# Reshaping a minibinder against a Moraxella NlpC/P60 protein

The target was an NlpC/P60 domain-containing protein from Moraxella.

Target sequence: MIYDDKYYNCLHYAVDKYQAITGIGMDLYVSELMTDKDNRKINPAKLSQFTPLDTPVSPCFAVMRGATVHAGVYHDGLIHHLTESGEQAIPPHIAQLQHGSIKYYAFYPT

Starting binder: NLDFITKEQQEAYDKDLLEFVKSGEKYMKKYKEKSPDIDVTLGDEEYLELLKELLKNTKNKEVKEFLKKKIKDAKINIEYAKKDPDNLEYPIR

Every structure and change in binding described here was predicted by computation, and none was observed in an experiment.

## The first helix and the loops

With L18Y, the binder was predicted to hold the target about as firmly as the starting design. Neither leucine nor tyrosine kept up a contact from this spot in the first helix, although the binder's Phe4 and Thr41 picked up contacts elsewhere. The starting design remained the template, the best design so far on which each mutant was built.

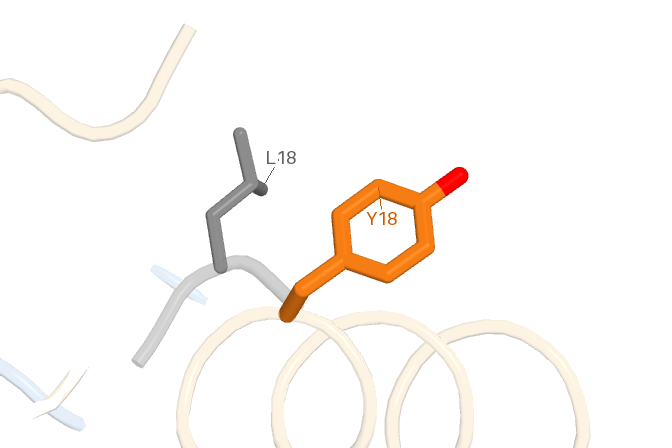
L18Y, with the old binder overlaid on the new pose: the old side chain is gray, the new one orange, and no target residue (blue in close-ups) is near enough to appear. The close-ups each come from a single predicted structure, whose polar contacts are dashed; the discussion ignores those that don't recur across predictions.

When introduced into the binder's C-terminal loop, P91H improved predicted binding. Pro91 had offered only a backbone hydrogen bond to the target's Val69. Histidine kept it, lay against the target's Asn39 and Lys41, and hydrogen-bonded to the Asn39 backbone, which a proline ring cannot do. That polar reach probably helped, though the binder also shifted, bringing its Tyr13 onto the target's His93, Gln96 and Leu97. This mutant became the template.

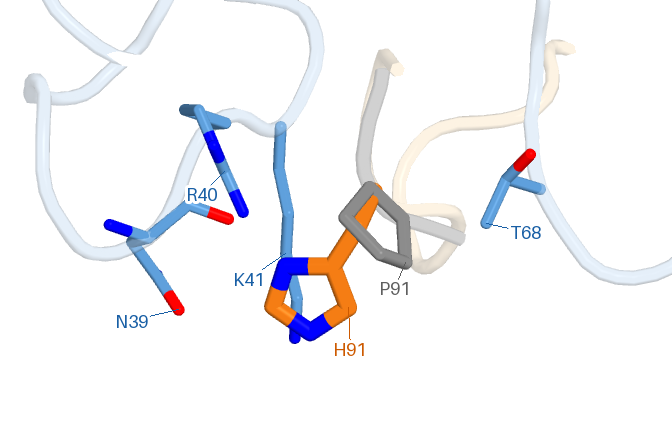
P91H beside the target's Asn39, Arg40, Lys41 and Thr68.

Carrying H91W and I92E, the binder bound worse than the template in the model. It adopted a different pose, with Trp91 against the target's Ile42, Phe50, Val63 and Tyr105. Ile92 had nestled among the target's Leu11, Met34 and Val69, whereas Glu92 only skimmed the surface, and both positions lost their backbone hydrogen bonds. A charge plausibly suited that greasy patch poorly, but either swap could have been responsible.

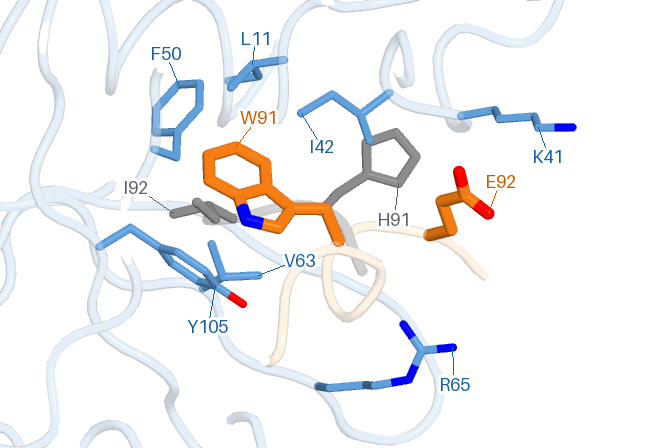
H91W and I92E, with the old binder overlaid on the new pose, among target residues including Leu11, Ile42, Phe50 and Tyr105.

Should the binder carry P36M, its affinity was expected to hold steady. Both proline and methionine merely grazed the target's Pro91 from the loop after the first helix, so the longer side chain apparently found little to grip. The swap was not kept.

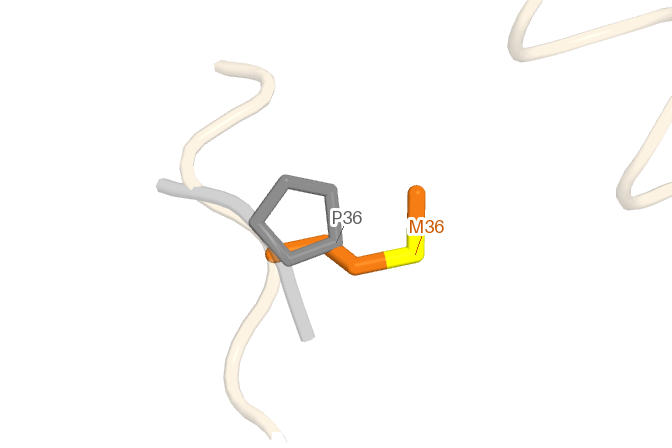
P36M, with no target residue near enough to be drawn.

It seemed from the prediction that the L88A mutant bound far less strongly than the template. In the C-terminal loop, Leu88 had rested on the target's Ile42 and Pro44. With alanine, the binder could not be placed reliably, suggesting that a methyl group was too short to preserve a hydrophobic anchor. Leucine stayed.

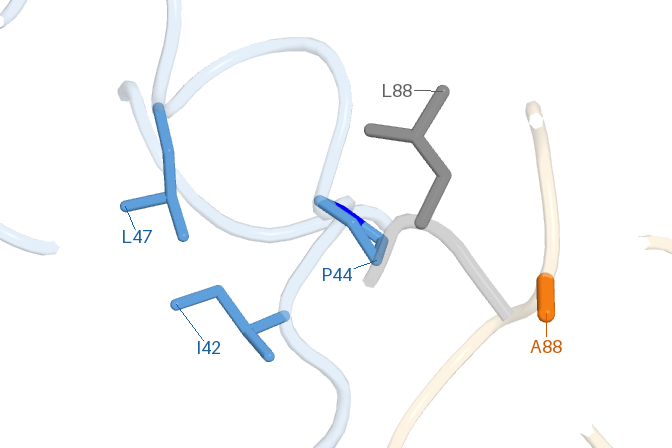
L88A near the target's Ile42, Pro44 and Leu47.

With F20Y and Y90R, the binder was predicted to hold the target far more firmly. In the first helix, Tyr20 retained phenylalanine's contacts with the target's Ile94 and Gln98 but not Leu97. In the C-terminal loop, Arg90 still lay along the target's Thr68 and Val69, but traded tyrosine's hydrogen bond to Arg65 for one to the Gly66 backbone.

The binder's Ile76 and Asn77 also met the target's Ala67 and Gly66, and its Asp44 formed a salt bridge with Arg65. Neither swap could be credited alone, and both entered the template.

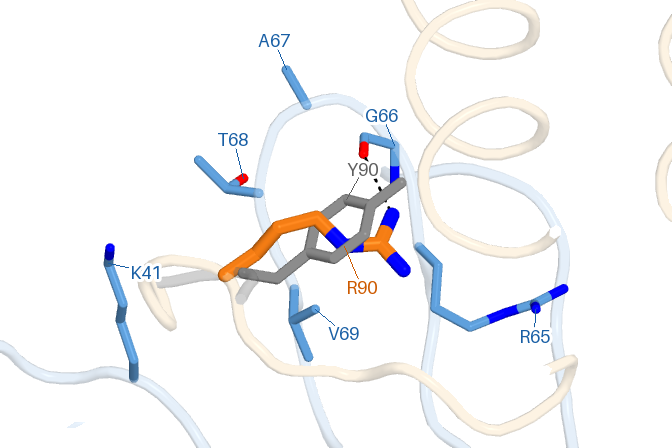
Y90R beside the target's Lys41 and Arg65 through Val69.

## Aromatic side chains around the target's helix

When introduced into the third helix, F66Y impaired predicted binding. Phe66 had leaned on the target's Leu97, whereas tyrosine hydrogen-bonded to that residue's backbone. The binder shifted, and its Tyr13 and Asp16 lost hold of the target's His93. Accommodating the hydroxyl may have cost more than the new bond returned, and phenylalanine stayed.

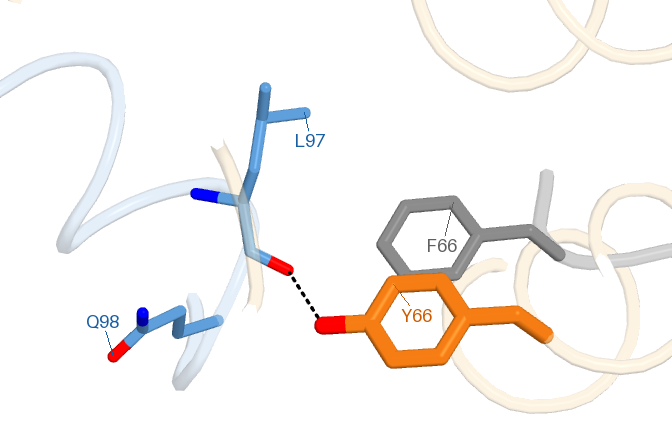
F66Y beside the target's Leu97 and Gln98.

Carrying Y31F and Y47A, the binder was computed to bind far worse than the template. Tyr31, in a loop, had touched the target's Pro91. Tyr47, in the second helix, had lain against the target's Gln96 and Ser101 and hydrogen-bonded to the Gln96 backbone. The mutant had no dependable placement. Losing the whole ring at position 47 was a plausible cause, but the swaps were not separated, and both were dropped.

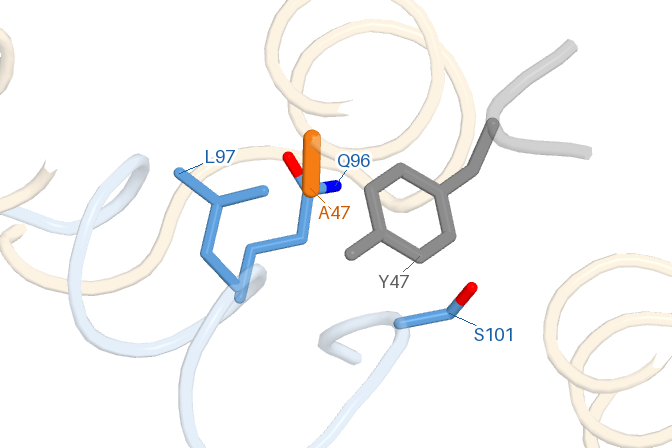
Y47A, overlaid on the earlier pose, near the target's Gln96, Leu97 and Ser101.

## Around the target's Arg65 and the adjoining loop

Should the binder carry R90H, its affinity was expected to fall steeply. Histidine still touched the target's Thr68 but lost Val69 and the hydrogen bond to Gly66, while the binder's Ile76 and Asn77 let go of the same target loop. Arginine's longer reach toward the backbone probably mattered, and it was retained.

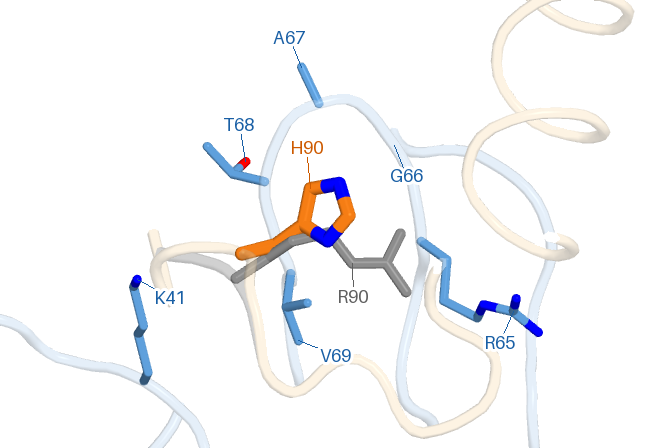
R90H beside the target's Lys41 and Arg65 through Val69.

The D73F mutant appeared in the model to bind far less strongly than the template. Asp73, in the third helix, had only brushed the target's Gly66 and Ala67, and phenylalanine made no lasting contact. The binder shifted, with its Tyr13 and Asp16 again leaving the target's His93. A bulky ring perhaps fitted poorly beside this loop, and the swap was discarded.

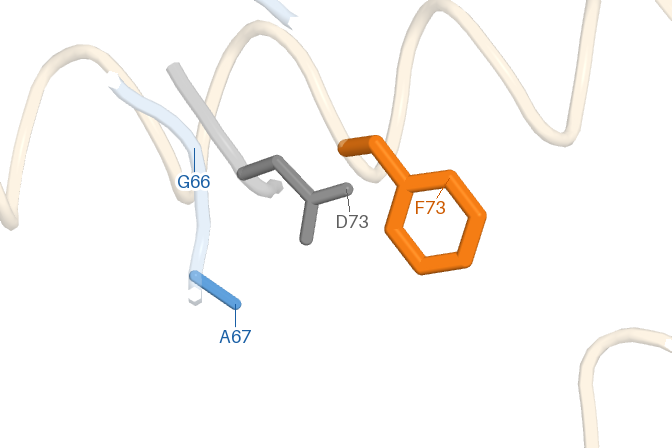
D73F near the target's Gly66 and Ala67.

With P85L, the binder was predicted to hold the target far less firmly. Pro85 had made only glancing contact with the target's Arg65 and Lys103, yet the mutant could not be positioned with confidence. Contacts did not explain this; proline's rigid ring may have shaped the C-terminal loop. It stayed in the template.

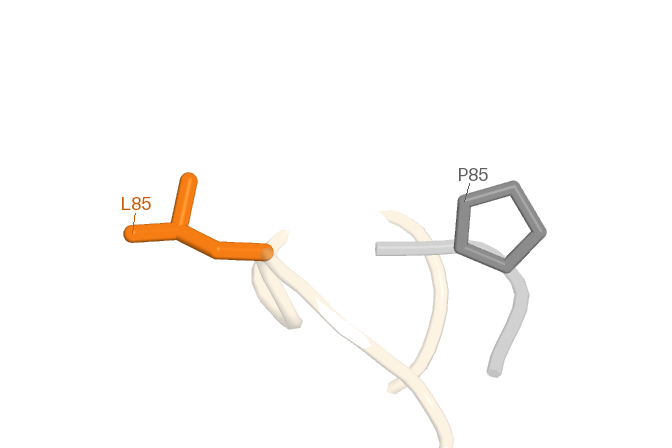
P85L, overlaid on the earlier pose, with no target residue close enough to show.

When introduced into the second helix, D44A had essentially no effect on predicted binding. The salt bridge to the target's Arg65 vanished, and alanine scarcely reached Ser101. Salt bridges often yield little because both charges must shed water, and a new hydrogen bond from the binder's His91 to the target's Asp5 may also have compensated. The template was unchanged.

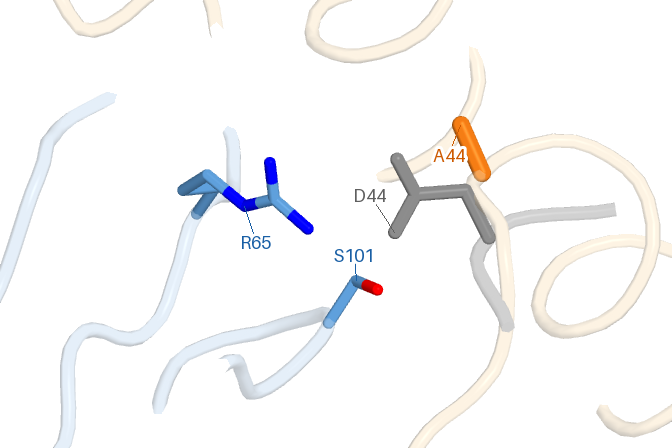
D44A near the target's Arg65 and Ser101.

## The end of the target's helix and the flanking strands

Carrying Y47R, the binder was computed to bind better than the template. Tyrosine had hydrogen-bonded to the backbone of the target's Gln96; arginine bonded to the backbones of both Gln96 and Leu97 and lay against Gly100. Carbonyl oxygens exposed at the end of a helix suit a positively charged donor, which may explain the gain. The binder's Leu42 also engaged Gln96, while its Asp44 lost the salt bridge. This mutant became the template.

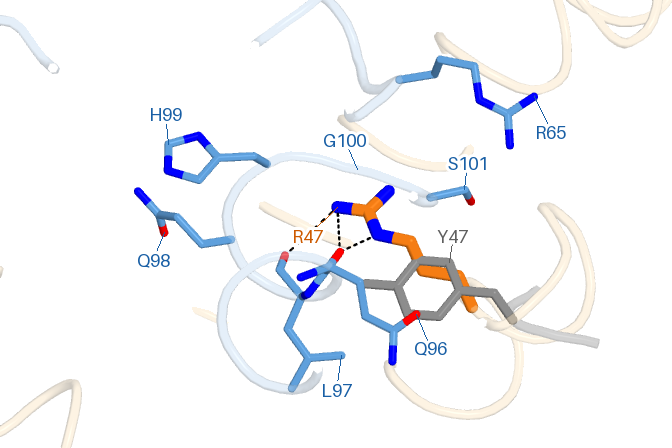
Y47R beside the target's Arg65 and Gln96 through Ser101.

Should the binder carry F66T, its affinity was expected to fall. Phe66 now rested against the target's Gln98, and the smaller threonine kept no contact. The binder's Tyr13 and Asp16 lost the target's His93, as they had with F66Y. Together, these mutants suggested that the position favored a large, wholly nonpolar side chain, and phenylalanine stayed.

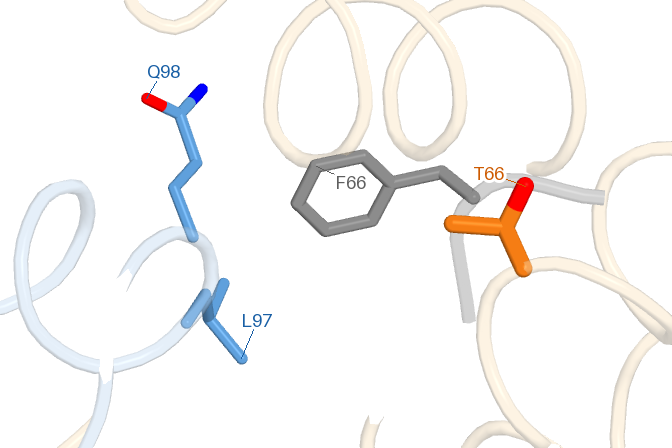
F66T near the target's Leu97 and Gln98.

It seemed from the model that the D86E mutant bound about as strongly as the template. Either acid formed a salt bridge from the C-terminal loop to the target's Lys103, whose flexible side chain presumably absorbed the extra length. The swap was not carried forward.

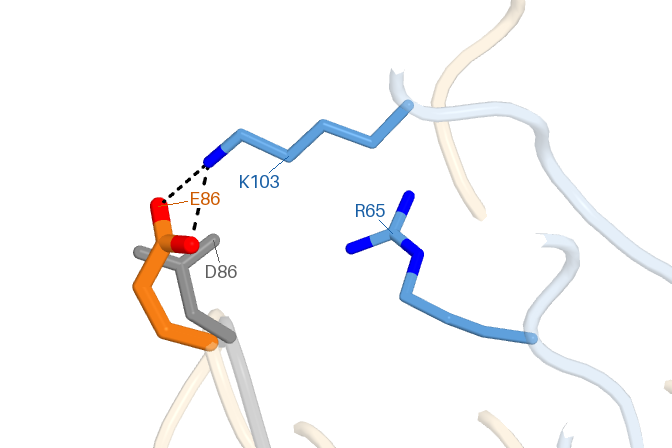
D86E beside the target's Arg65 and Lys103.

With L50Q, the binder was predicted to hold the target far less firmly. Both side chains only grazed the target's Leu97 from the second helix, so direct contact explained little. However, the binder's Tyr13 lost the target's Gln96 and Leu97, and its Asp16 lost His93. A polar amide may have unsettled the packing between the binder's helices. Leucine was retained.

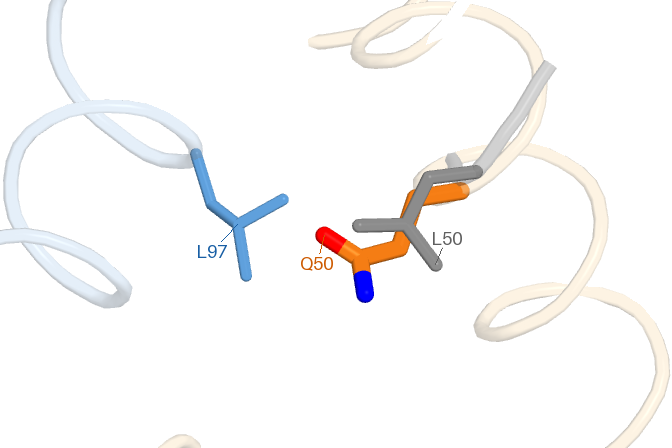
L50Q near the target's Leu97.

When introduced into the loop after the first helix, E25N left predicted binding about the same. Glu25 had lightly brushed the target's Gln88 and Gln98. Asn25 hydrogen-bonded to Gln88 through its own backbone, a contact that apparently added little, and the swap was not kept.

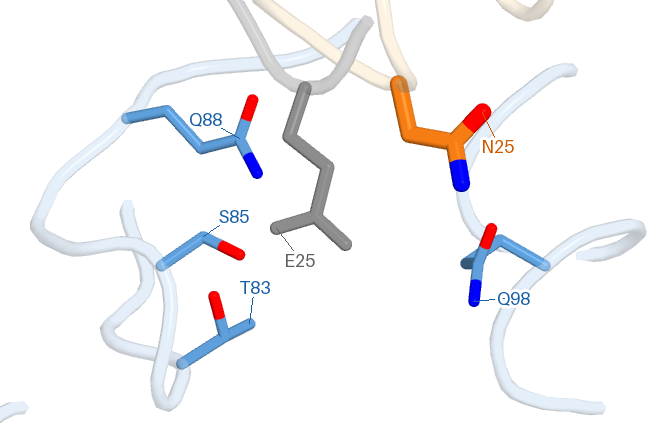
E25N near the target's Thr83, Ser85, Gln88 and Gln98.

## The whole interface

The best design combined F20Y, Y47R, Y90R and P91H. It had a confidently modelled interface and was predicted to bind far better than the starting binder.

Final sequence: NLDFITKEQQEAYDKDLLEYVKSGEKYMKKYKEKSPDIDVTLGDEERLELLKELLKNTKNKEVKEFLKKKIKDAKINIEYAKKDPDNLERHIR

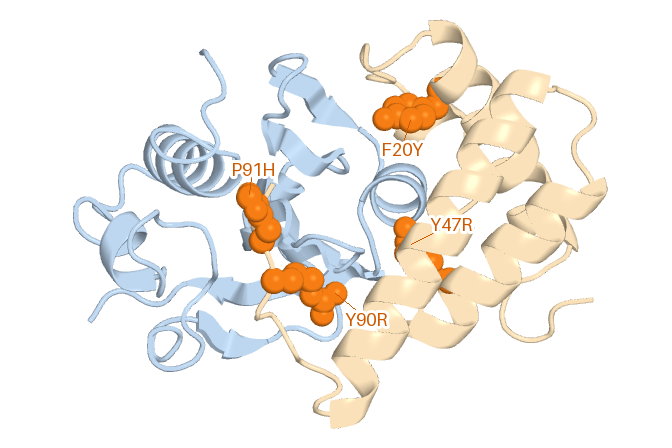
The final complex, with the target pale blue, the binder pale orange and the side chains that differ from the start as orange spheres.

In the binder's C-terminal loop, the predictions favored hydrophobic side chains at Leu88 and probably Ile92, facing the target's patch around Ile42. They preferred histidine to proline at 91, and arginine to histidine at 90, where a long donor reached the target's Gly66. Backbone hydrogen bonds to the target's Arg40 and Val69 tied this loop down.

At the target's helix, they favored arginine at binder position 47 to meet the backbone carbonyls, and phenylalanine at 66. The binder's Tyr13 and Asp16 also seemed worth preserving, since several mutants with weaker predicted binding lost their contacts.

The swaps to avoid were those that shortened Leu88, added polarity at 50 or 66, put a bulky ring at 73, replaced Pro85 with leucine, or paired Trp91 with Glu92. Leu50, Asp73 and Pro85 had hardly touched the target when swapped, so sparse contact did not mean that a position was free to change. The swaps tried at binder positions 18, 25, 36, 44 and 86 made little predicted difference.